The target is a UspA domain-containing protein from Thermococci.

Target sequence: MKLLVLIDGSKWSQKAALHAFSIAKRKNAKVILFSVLDRREAKALAFHLSMRSDSLGKIKEFEETIWRETKKSVKEVITTLLELGRREGINCSFKIVEGSAKEEIIKEANSGKYSMVIMGAYGRSGKTRIGSLLEEVVGQIRIPVMIVR

Starting minibinder sequence: MIETLRVYRKGDTVVLEAKDENGDIVEIVFPAKYKAGSDSLEYVIYDPEDDDIRDIIKILLEE

A model of the two together, with the target as the first chain:
């Protein structure tokens, strides 16, 4: 039994991982911490910041900074969770890919390797489009999806 | 421990809504063509001794 946990660096994704550890401890399951680094999110935020600062010439600079900080945040959360899983005696590993978040999540979830997907109800923003992304992604996943609020 | 609050069909899915040990809501969404054997459902249902909930989910998935 393998559990696929979606990690975006947010506290909601960390809460989802803790739920997966609880299940894995009871069911002797493996936990895979899965993160998609989607550069389009960094690009969108960089454009927004450049518009607010009237600094359109700095879009690439903002994007690179945001991208670097996003990767660092995800790695720190995954490292913390791996250490916690090891202390709890849980078989936990991770997988990080770069690409379209929606496409890579659906592809991994439907690979036939997992019994269930576990995710937080909210993303890094904590607000908008999580419902739309959630419905769109969950509707295309062929295994059960646990949504942790 | 984990308390099942309700099980219902939502479009082509079946949703199990439960309350965890901290009182927080957890939802498990079963896709329309998920073929659940009894063993598979035991891994995803928080209360494995609740045979009635497992049977309800199987019935709803077969609609």
């Amino acid at each position: 039994m393998k559990l696929l946990v979606l990690i975006d660096g947010s506290k909601w994704s960390q809460k989802a991982a803790l739920h997966a550890f609880s299940i894995a401890k009871r069911k002797n399951a493996k936990v895979i911490l899965f993160s998609v680094l989607d550069r389009r999110e960094a690009k969108a935020l960089a454009f927004h910041l450049s518009m607010r600062s009237d600094s359109l010439g700095k879009i690439k600079e903002f994007e690179e900074t945001i991208w670097r900080e996003t990767k660092k945040s995800v790695k720190e959360v995954i490292t913390t969770l791996l250490e916690l899983g090891r202390r709890e005696g849980i078989n936990c590993s991770f997988k990080i890919v770069e690409g379209s978040a929606k496409e890579e999540i659906i592809k991994e979830a439907n690979s036939g390797k997992y019994s269930m997907v576990i995710m937080g109800a909210y993303g890094r923003s904590g607000k908008t489009r999580i419902g739309s992304l959630l419905e769109e992604v969950v509707g295309q996943i062929r295994i059960p999806v646990m949504i942790v609020r | 421990m984990i308390e099942t609050l309700r099980v219902y069909r939502k479009g082509d899915t079946v949703v199990l809504e439960a309350k965890d040990e901290n009182g927080d809501i957890v939802e498990i969404v079963f896709p329309a063509k998920y073929k659940a054997g009894s063993d598979s459902l035991e891994y995803v249902i928080y209360d494995p001794e609740d045979d009635d909930i497992r049977d309800i989910i199987k019935i709803l998935l077969e609609e």

Every structure and every change in binding described here is a computational prediction, and none has been confirmed by measurement.

In the first round, the binder with I28A+V29A is predicted to be a weaker hit than the starting design, which remains the current lead. Both positions lie on the binder's third strand, where I28 rests against target M146, while V29 touches target V138 and forms a backbone hydrogen bond with target V145. Alanine can still make that bond but offers much less nonpolar surface. The variant cannot be placed reliably on the target, so lost packing is only an inference.

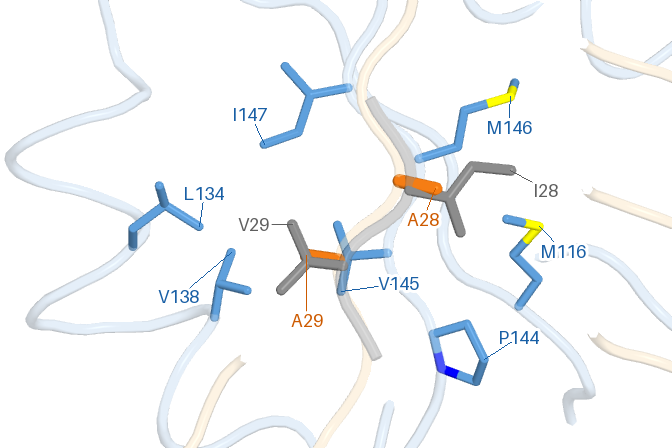
I28A+V29A near target V138, V145 and M146, with old side chains in gray, new ones in orange and target residues in blue. In every panel, a dashed line is a polar contact in that particular model; the discussion ignores those that don't recur across predictions.

I25W is expected to weaken binding. Binder I25, also on the third strand, pairs its backbone with target R149 and lies against that residue. With tryptophan, no dependable bound arrangement emerges, perhaps because the large ring fits poorly beside the paired backbones.

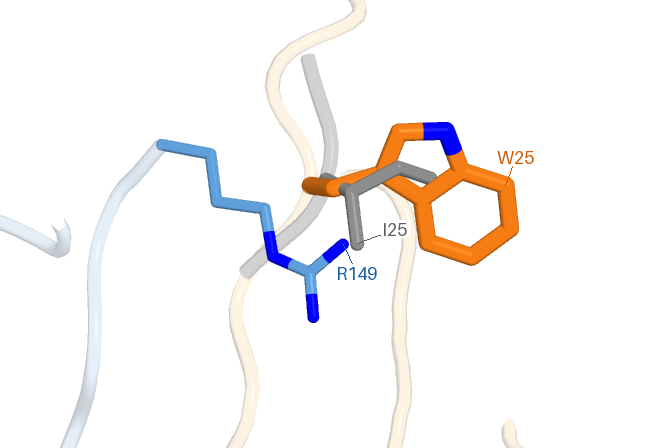
I25W beside target R149.

Once E27D+G37F is made, the binder is predicted to grip the target about as tightly as the current lead does. Aspartate is one methylene shorter than glutamate, yet on the third strand it keeps both the backbone hydrogen bond to target I147 and the salt bridge to target R149. Binder loop position 37 makes no lasting contact with either side chain. The pair is not carried forward.

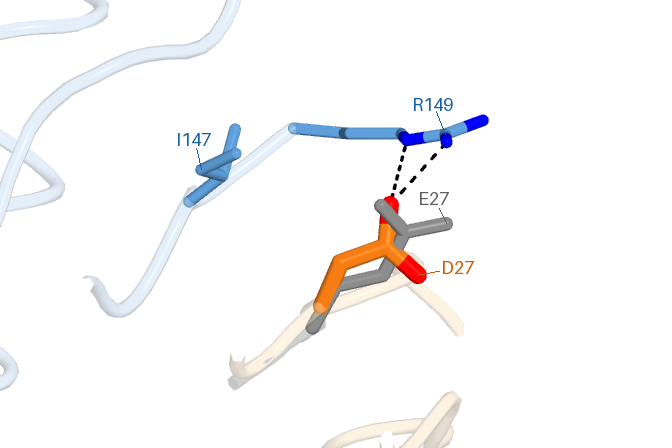
E27D with target I147 and R149.

The binder with Y8F+K19R is modelled as a comparable hit to the current lead, and is set aside. These conservative substitutions sit on its first and second strands, and neither position steadily engages the target before or after, which fits the result.

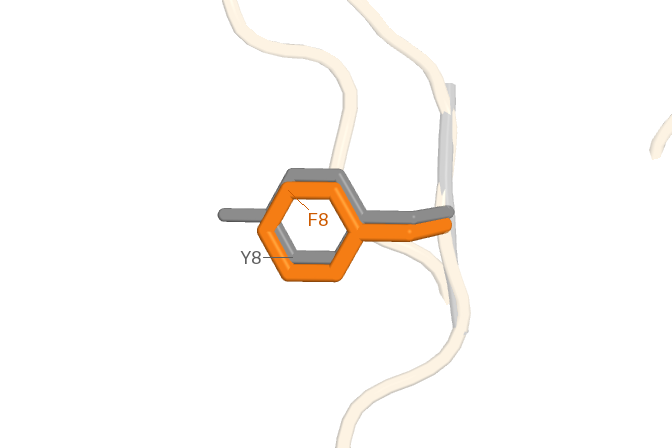
Y8F, with no target residue near enough to be drawn.

D24N+E27Q is expected to reduce affinity. On the binder's third strand, D24 forms a salt bridge with target K15, and E27 with target R149. The amides keep roughly the same shapes but remove the negative charges, and the variant has no trustworthy placement. Charge pairing probably matters here, although this round cannot say which acid matters more.

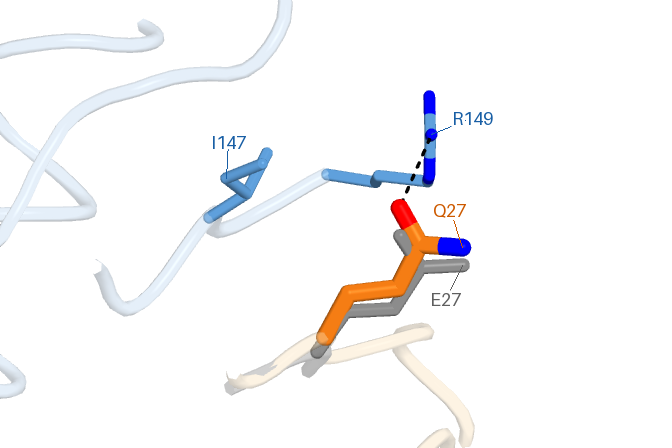
E27Q with target I147 and R149.

Once I28T is made, the predicted grip is looser than that of the current lead. Binder I28 presses against target M146, whereas the threonine variant finds no convincing position on the target. Threonine keeps the branching that suits a strand, but it is smaller and carries a hydroxyl. Because this substitution comes alone, it points directly to position 28, which appears to need a substantial nonpolar side chain.

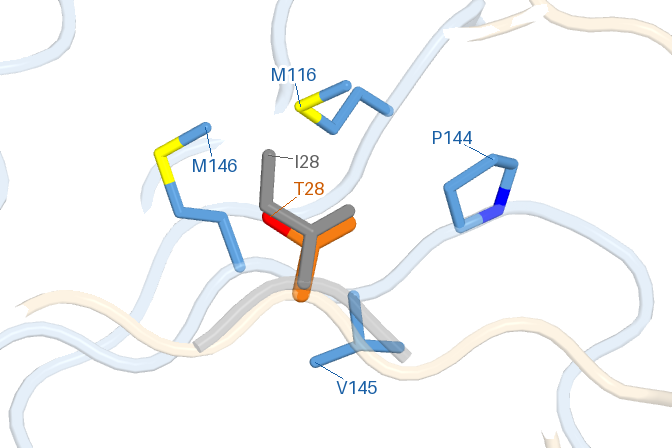
I28T near target M116, P144 and M146.

The binder with V26G+Y34F is computed to be a weaker hit. Its third-strand V26 contacts target M146, and its loop residue Y34 leans on target P144; the variant's contacts are too uncertain to read. Glycine removes a side chain and makes a strand more flexible, while phenylalanine drops only a hydroxyl. Chemistry makes V26G the likelier cause, but neither substitution is tested alone.

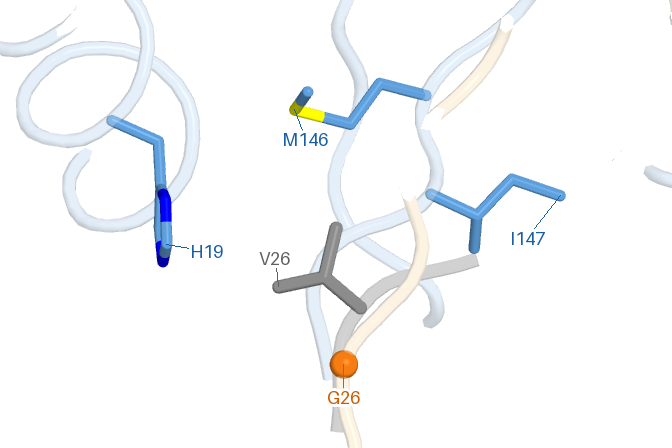
V26G overlaid on the earlier design's pose, near target H19, M146 and I147.

F30W+Y34Q is expected to weaken binding. Binder F30, at the end of the third strand, and Y34 both sit against target P144, and aromatic rings are often good partners for proline. This pair enlarges one ring and replaces the other with a polar amide. No reliable complex results, possibly because the fit around the proline is disturbed.

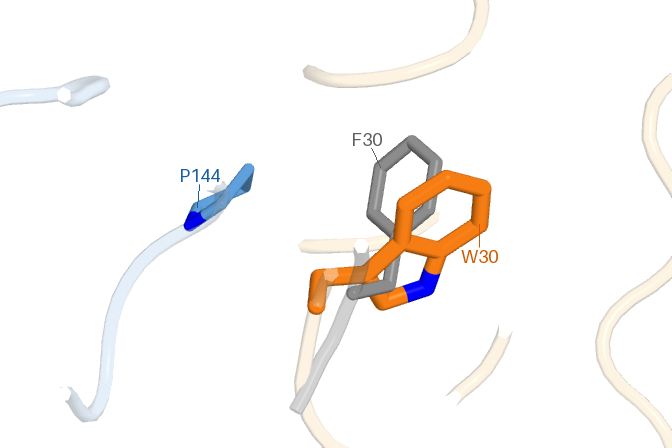
F30W beside target P144.

With D24E made, the modelled grip is about as tight as before. The longer acid on the binder's third strand keeps the salt bridge to target K15 but no longer packs against it, and elsewhere binder M1 comes to rest on target R26. Charge may therefore count for more than length at position 24. The starting design is still the current lead.

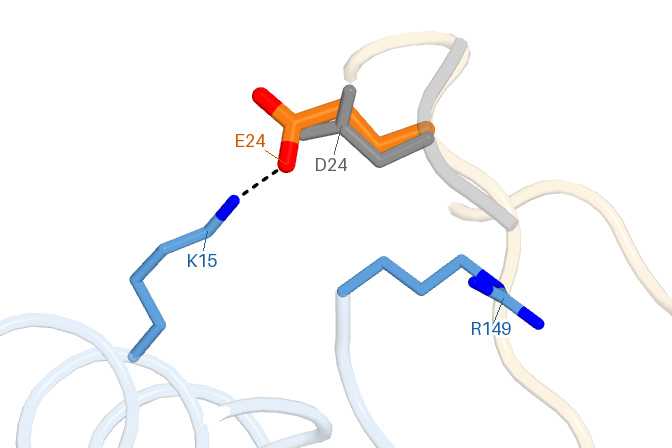
D24E with target K15 and R149.

The binder with I2L+E27D is predicted to be a stronger hit, and it becomes the current lead. In the binder's opening loop, I2 has no stable contact, while L2 just grazes target H19 and M146. Binder D27 preserves the backbone bond to target I147 and the salt bridge to target R149, and binder D20 gains a salt bridge to target K15. E27D brings no clear gain when paired with G37F, so it is tempting to credit the leucine, but the evidence supports only the pair.

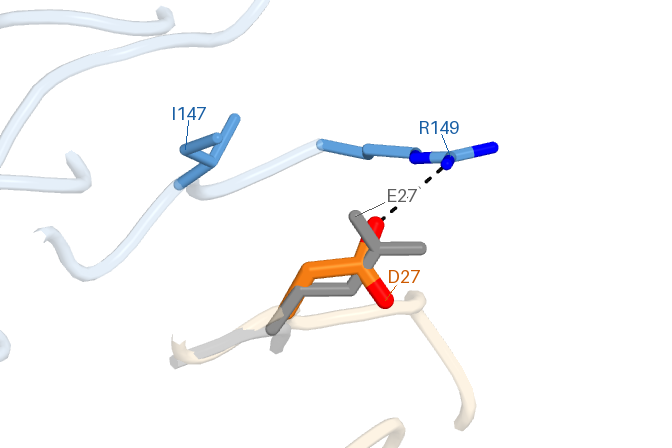
E27D alongside target I147 and R149.

I53V is expected to improve binding, and it joins the current lead. On the binder's helix, I53 touches target S115 and P144, whereas the smaller valine retains only P144. A salt bridge also appears between binder K10 and target E135. Trimming the side chain may let the binder settle more comfortably, though the local contacts alone do not explain the gain.

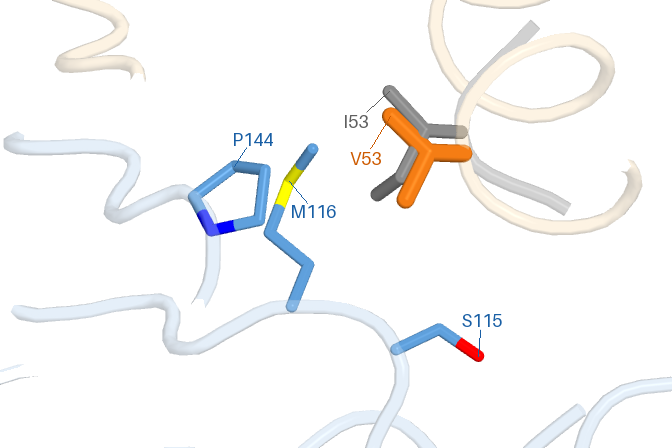
I53V near target S115, M116 and P144.

Once N22D+E62G is made, the binder is predicted to hold the target more tightly, and both loop substitutions are carried forward. Binder N22 has no regular partner, but D22 forms a salt bridge with target K15, adding to the acids around that lysine. Binder E62 only brushes target R26, and glycine gives up that touch. Binder D20 also recovers the hydrogen bond and packing with target H19 seen in the starting design. The new charge pair is a plausible reason for the gain, but it is not separated from E62G.

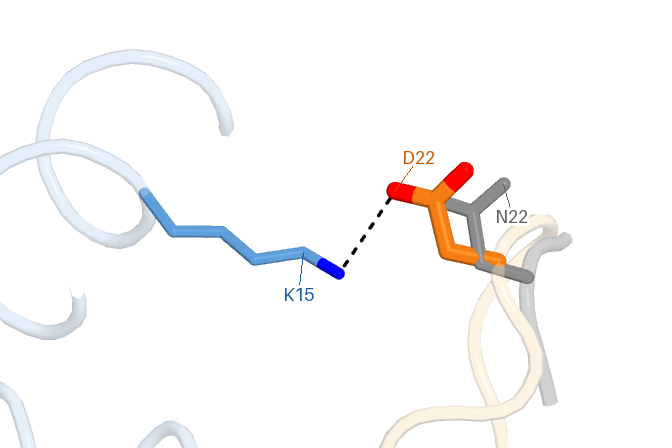
N22D beside target K15.

The binder with V26I+L61F is computed to be a comparable hit, so the current lead stays. Isoleucine at strand position 26 keeps the contact with target M146 and also reaches target V148. Binder helix position 61 has no steady contact either way, while binder D52 gains packing against target S115. Added contacts, then, need not mean better predicted binding.

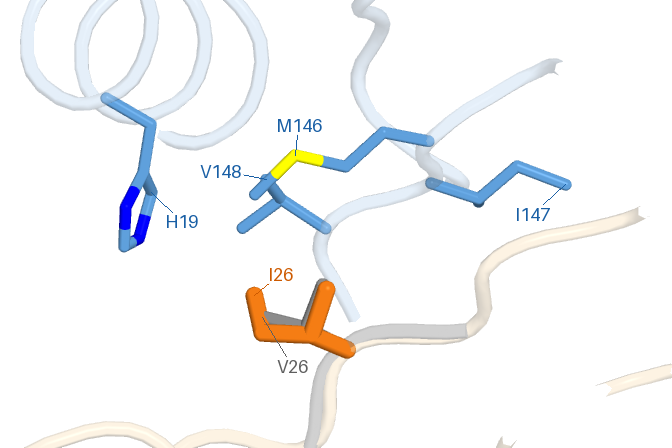
V26I near target H19, M146 and V148.

V26I+A36E is expected to weaken binding. Here binder I26 touches target H19 and V148 as well as M146, the partner of the original valine. Binder loop position 36 makes no persistent contact as alanine or glutamate. Comparison with the previous round casts suspicion on the added charge, but the contacts do not account for the loss.

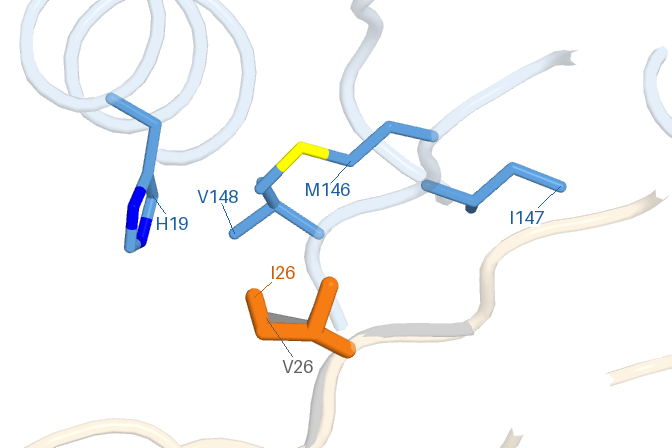
V26I among target H19, M146, I147 and V148.

Once I25V+D52E is made, the computed grip loosens. On the binder's strand, V25 keeps the backbone bond and packing with target R149. On its helix, E52 still lies against target M1 and hydrogen-bonds to target S115, as aspartate does. One side chain shrinks and the other lengthens, but with the partners unchanged, the cause remains unclear.

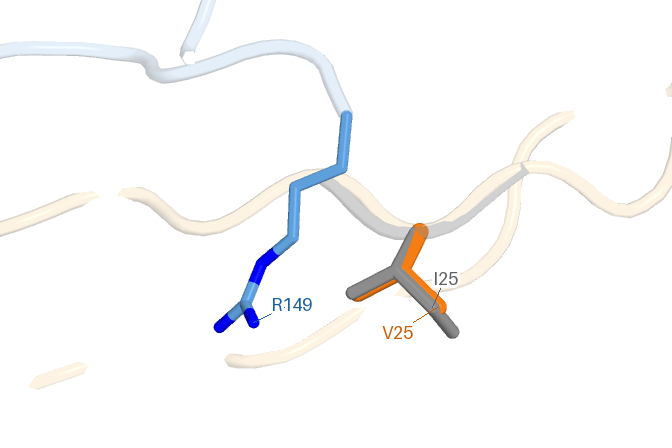
I25V beside target R149.

The binder with I28K+I56F is predicted to be a far weaker hit than the current lead. Its strand residue I28 meets target M146, and its helix residue I56 nestles among target M1, L3, I23 and M116. The variant has no credible binding position. Lysine would bring a charge to this oily surface, and a rigid phenylalanine ring could crowd it; either or both may be responsible.

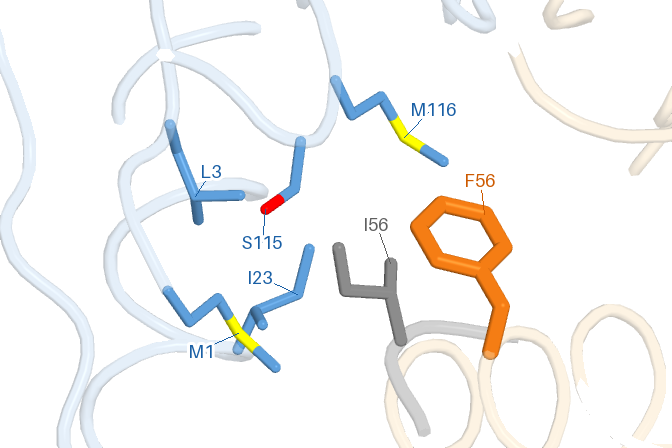
I56F overlaid on the earlier design's pose, among target M1, L3, I23 and M116.

I28Q+F30G is expected to weaken binding greatly. The binder's third strand normally presents I28 to target M146 and F30 to target P144, but this variant cannot be positioned with any certainty. Glutamine makes the first site polar and glycine strips the ring from the second, which probably removes much of the strand's hydrophobic support.

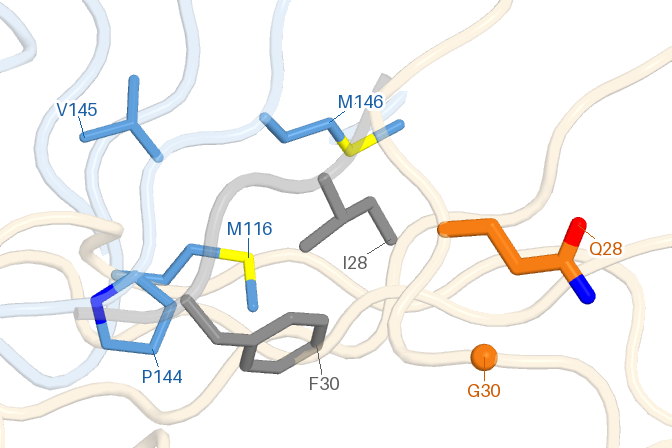
I28Q+F30G overlaid on the earlier design's pose, near target P144 and M146.

Once F30W+L60T is made, the binder is predicted to grip far more loosely. In the current lead, F30 covers target P144, and helix residue L60 spans target I23 and M146. The variant's placement is again unresolved. Tryptophan may be too bulky and threonine too small and polar, although both appearances of F30W come with another substitution, leaving its own cost unknown.

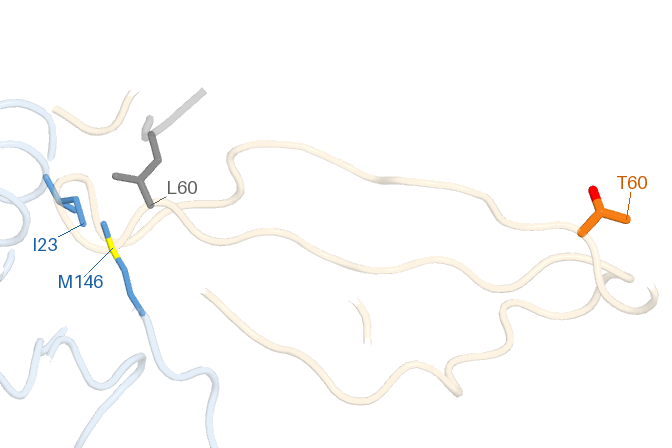
L60T overlaid on the earlier design's pose, with target I23 and M146.

The best design overall carries I2L+N22D+E27D+I53V+E62G. It is predicted to bind far better than the starting design, and its interface is modelled with confidence.

Final sequence: MLETLRVYRKGDTVVLEAKDEDGDIVDIVFPAKYKAGSDSLEYVIYDPEDDDVRDIIKILLGE

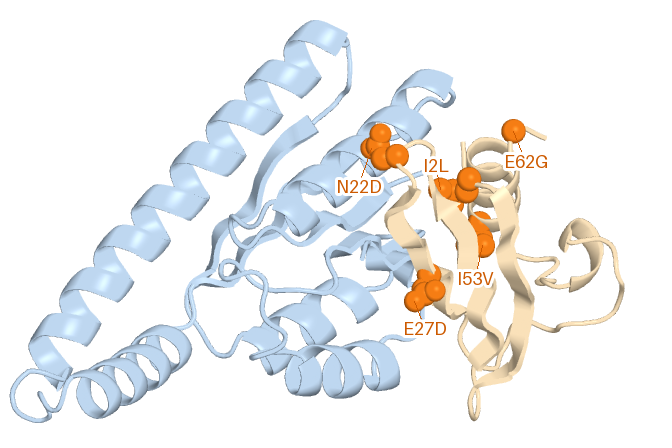
The whole final complex, with the target in pale blue, the binder in pale orange and side chains that differ from the start as orange spheres.

For this target, the predictions favor an extended binder strand whose backbone at positions 25, 27 and 29 pairs with target R149, I147 and V145, respectively. Nonpolar side chains support that pairing: binder V26 and I28 against target M146, binder V29 against target V138, and binder F30, P31 and Y34 around target P144. The binder's helix extends the hydrophobic surface, with valine preferred to isoleucine at 53, and I56, I59 and L60 gathered around target I23.

They also favor acids facing the target's positive charges: binder positions 20, 22 and 24 around target K15, and position 27 beside target R149. Either acid appears acceptable at 24 and 27. Binder D55 pairs with target K27 as well, though no round tests it.

The predictions argue against small, polar or charged residues at binder position 28, and against tryptophan at 25. Paired substitutions suggest further caution about neutralizing the acids at 24 and 27, cutting back nonpolar side chains at 26, 29, 30 or 60, and adding bulk at 30 or 56.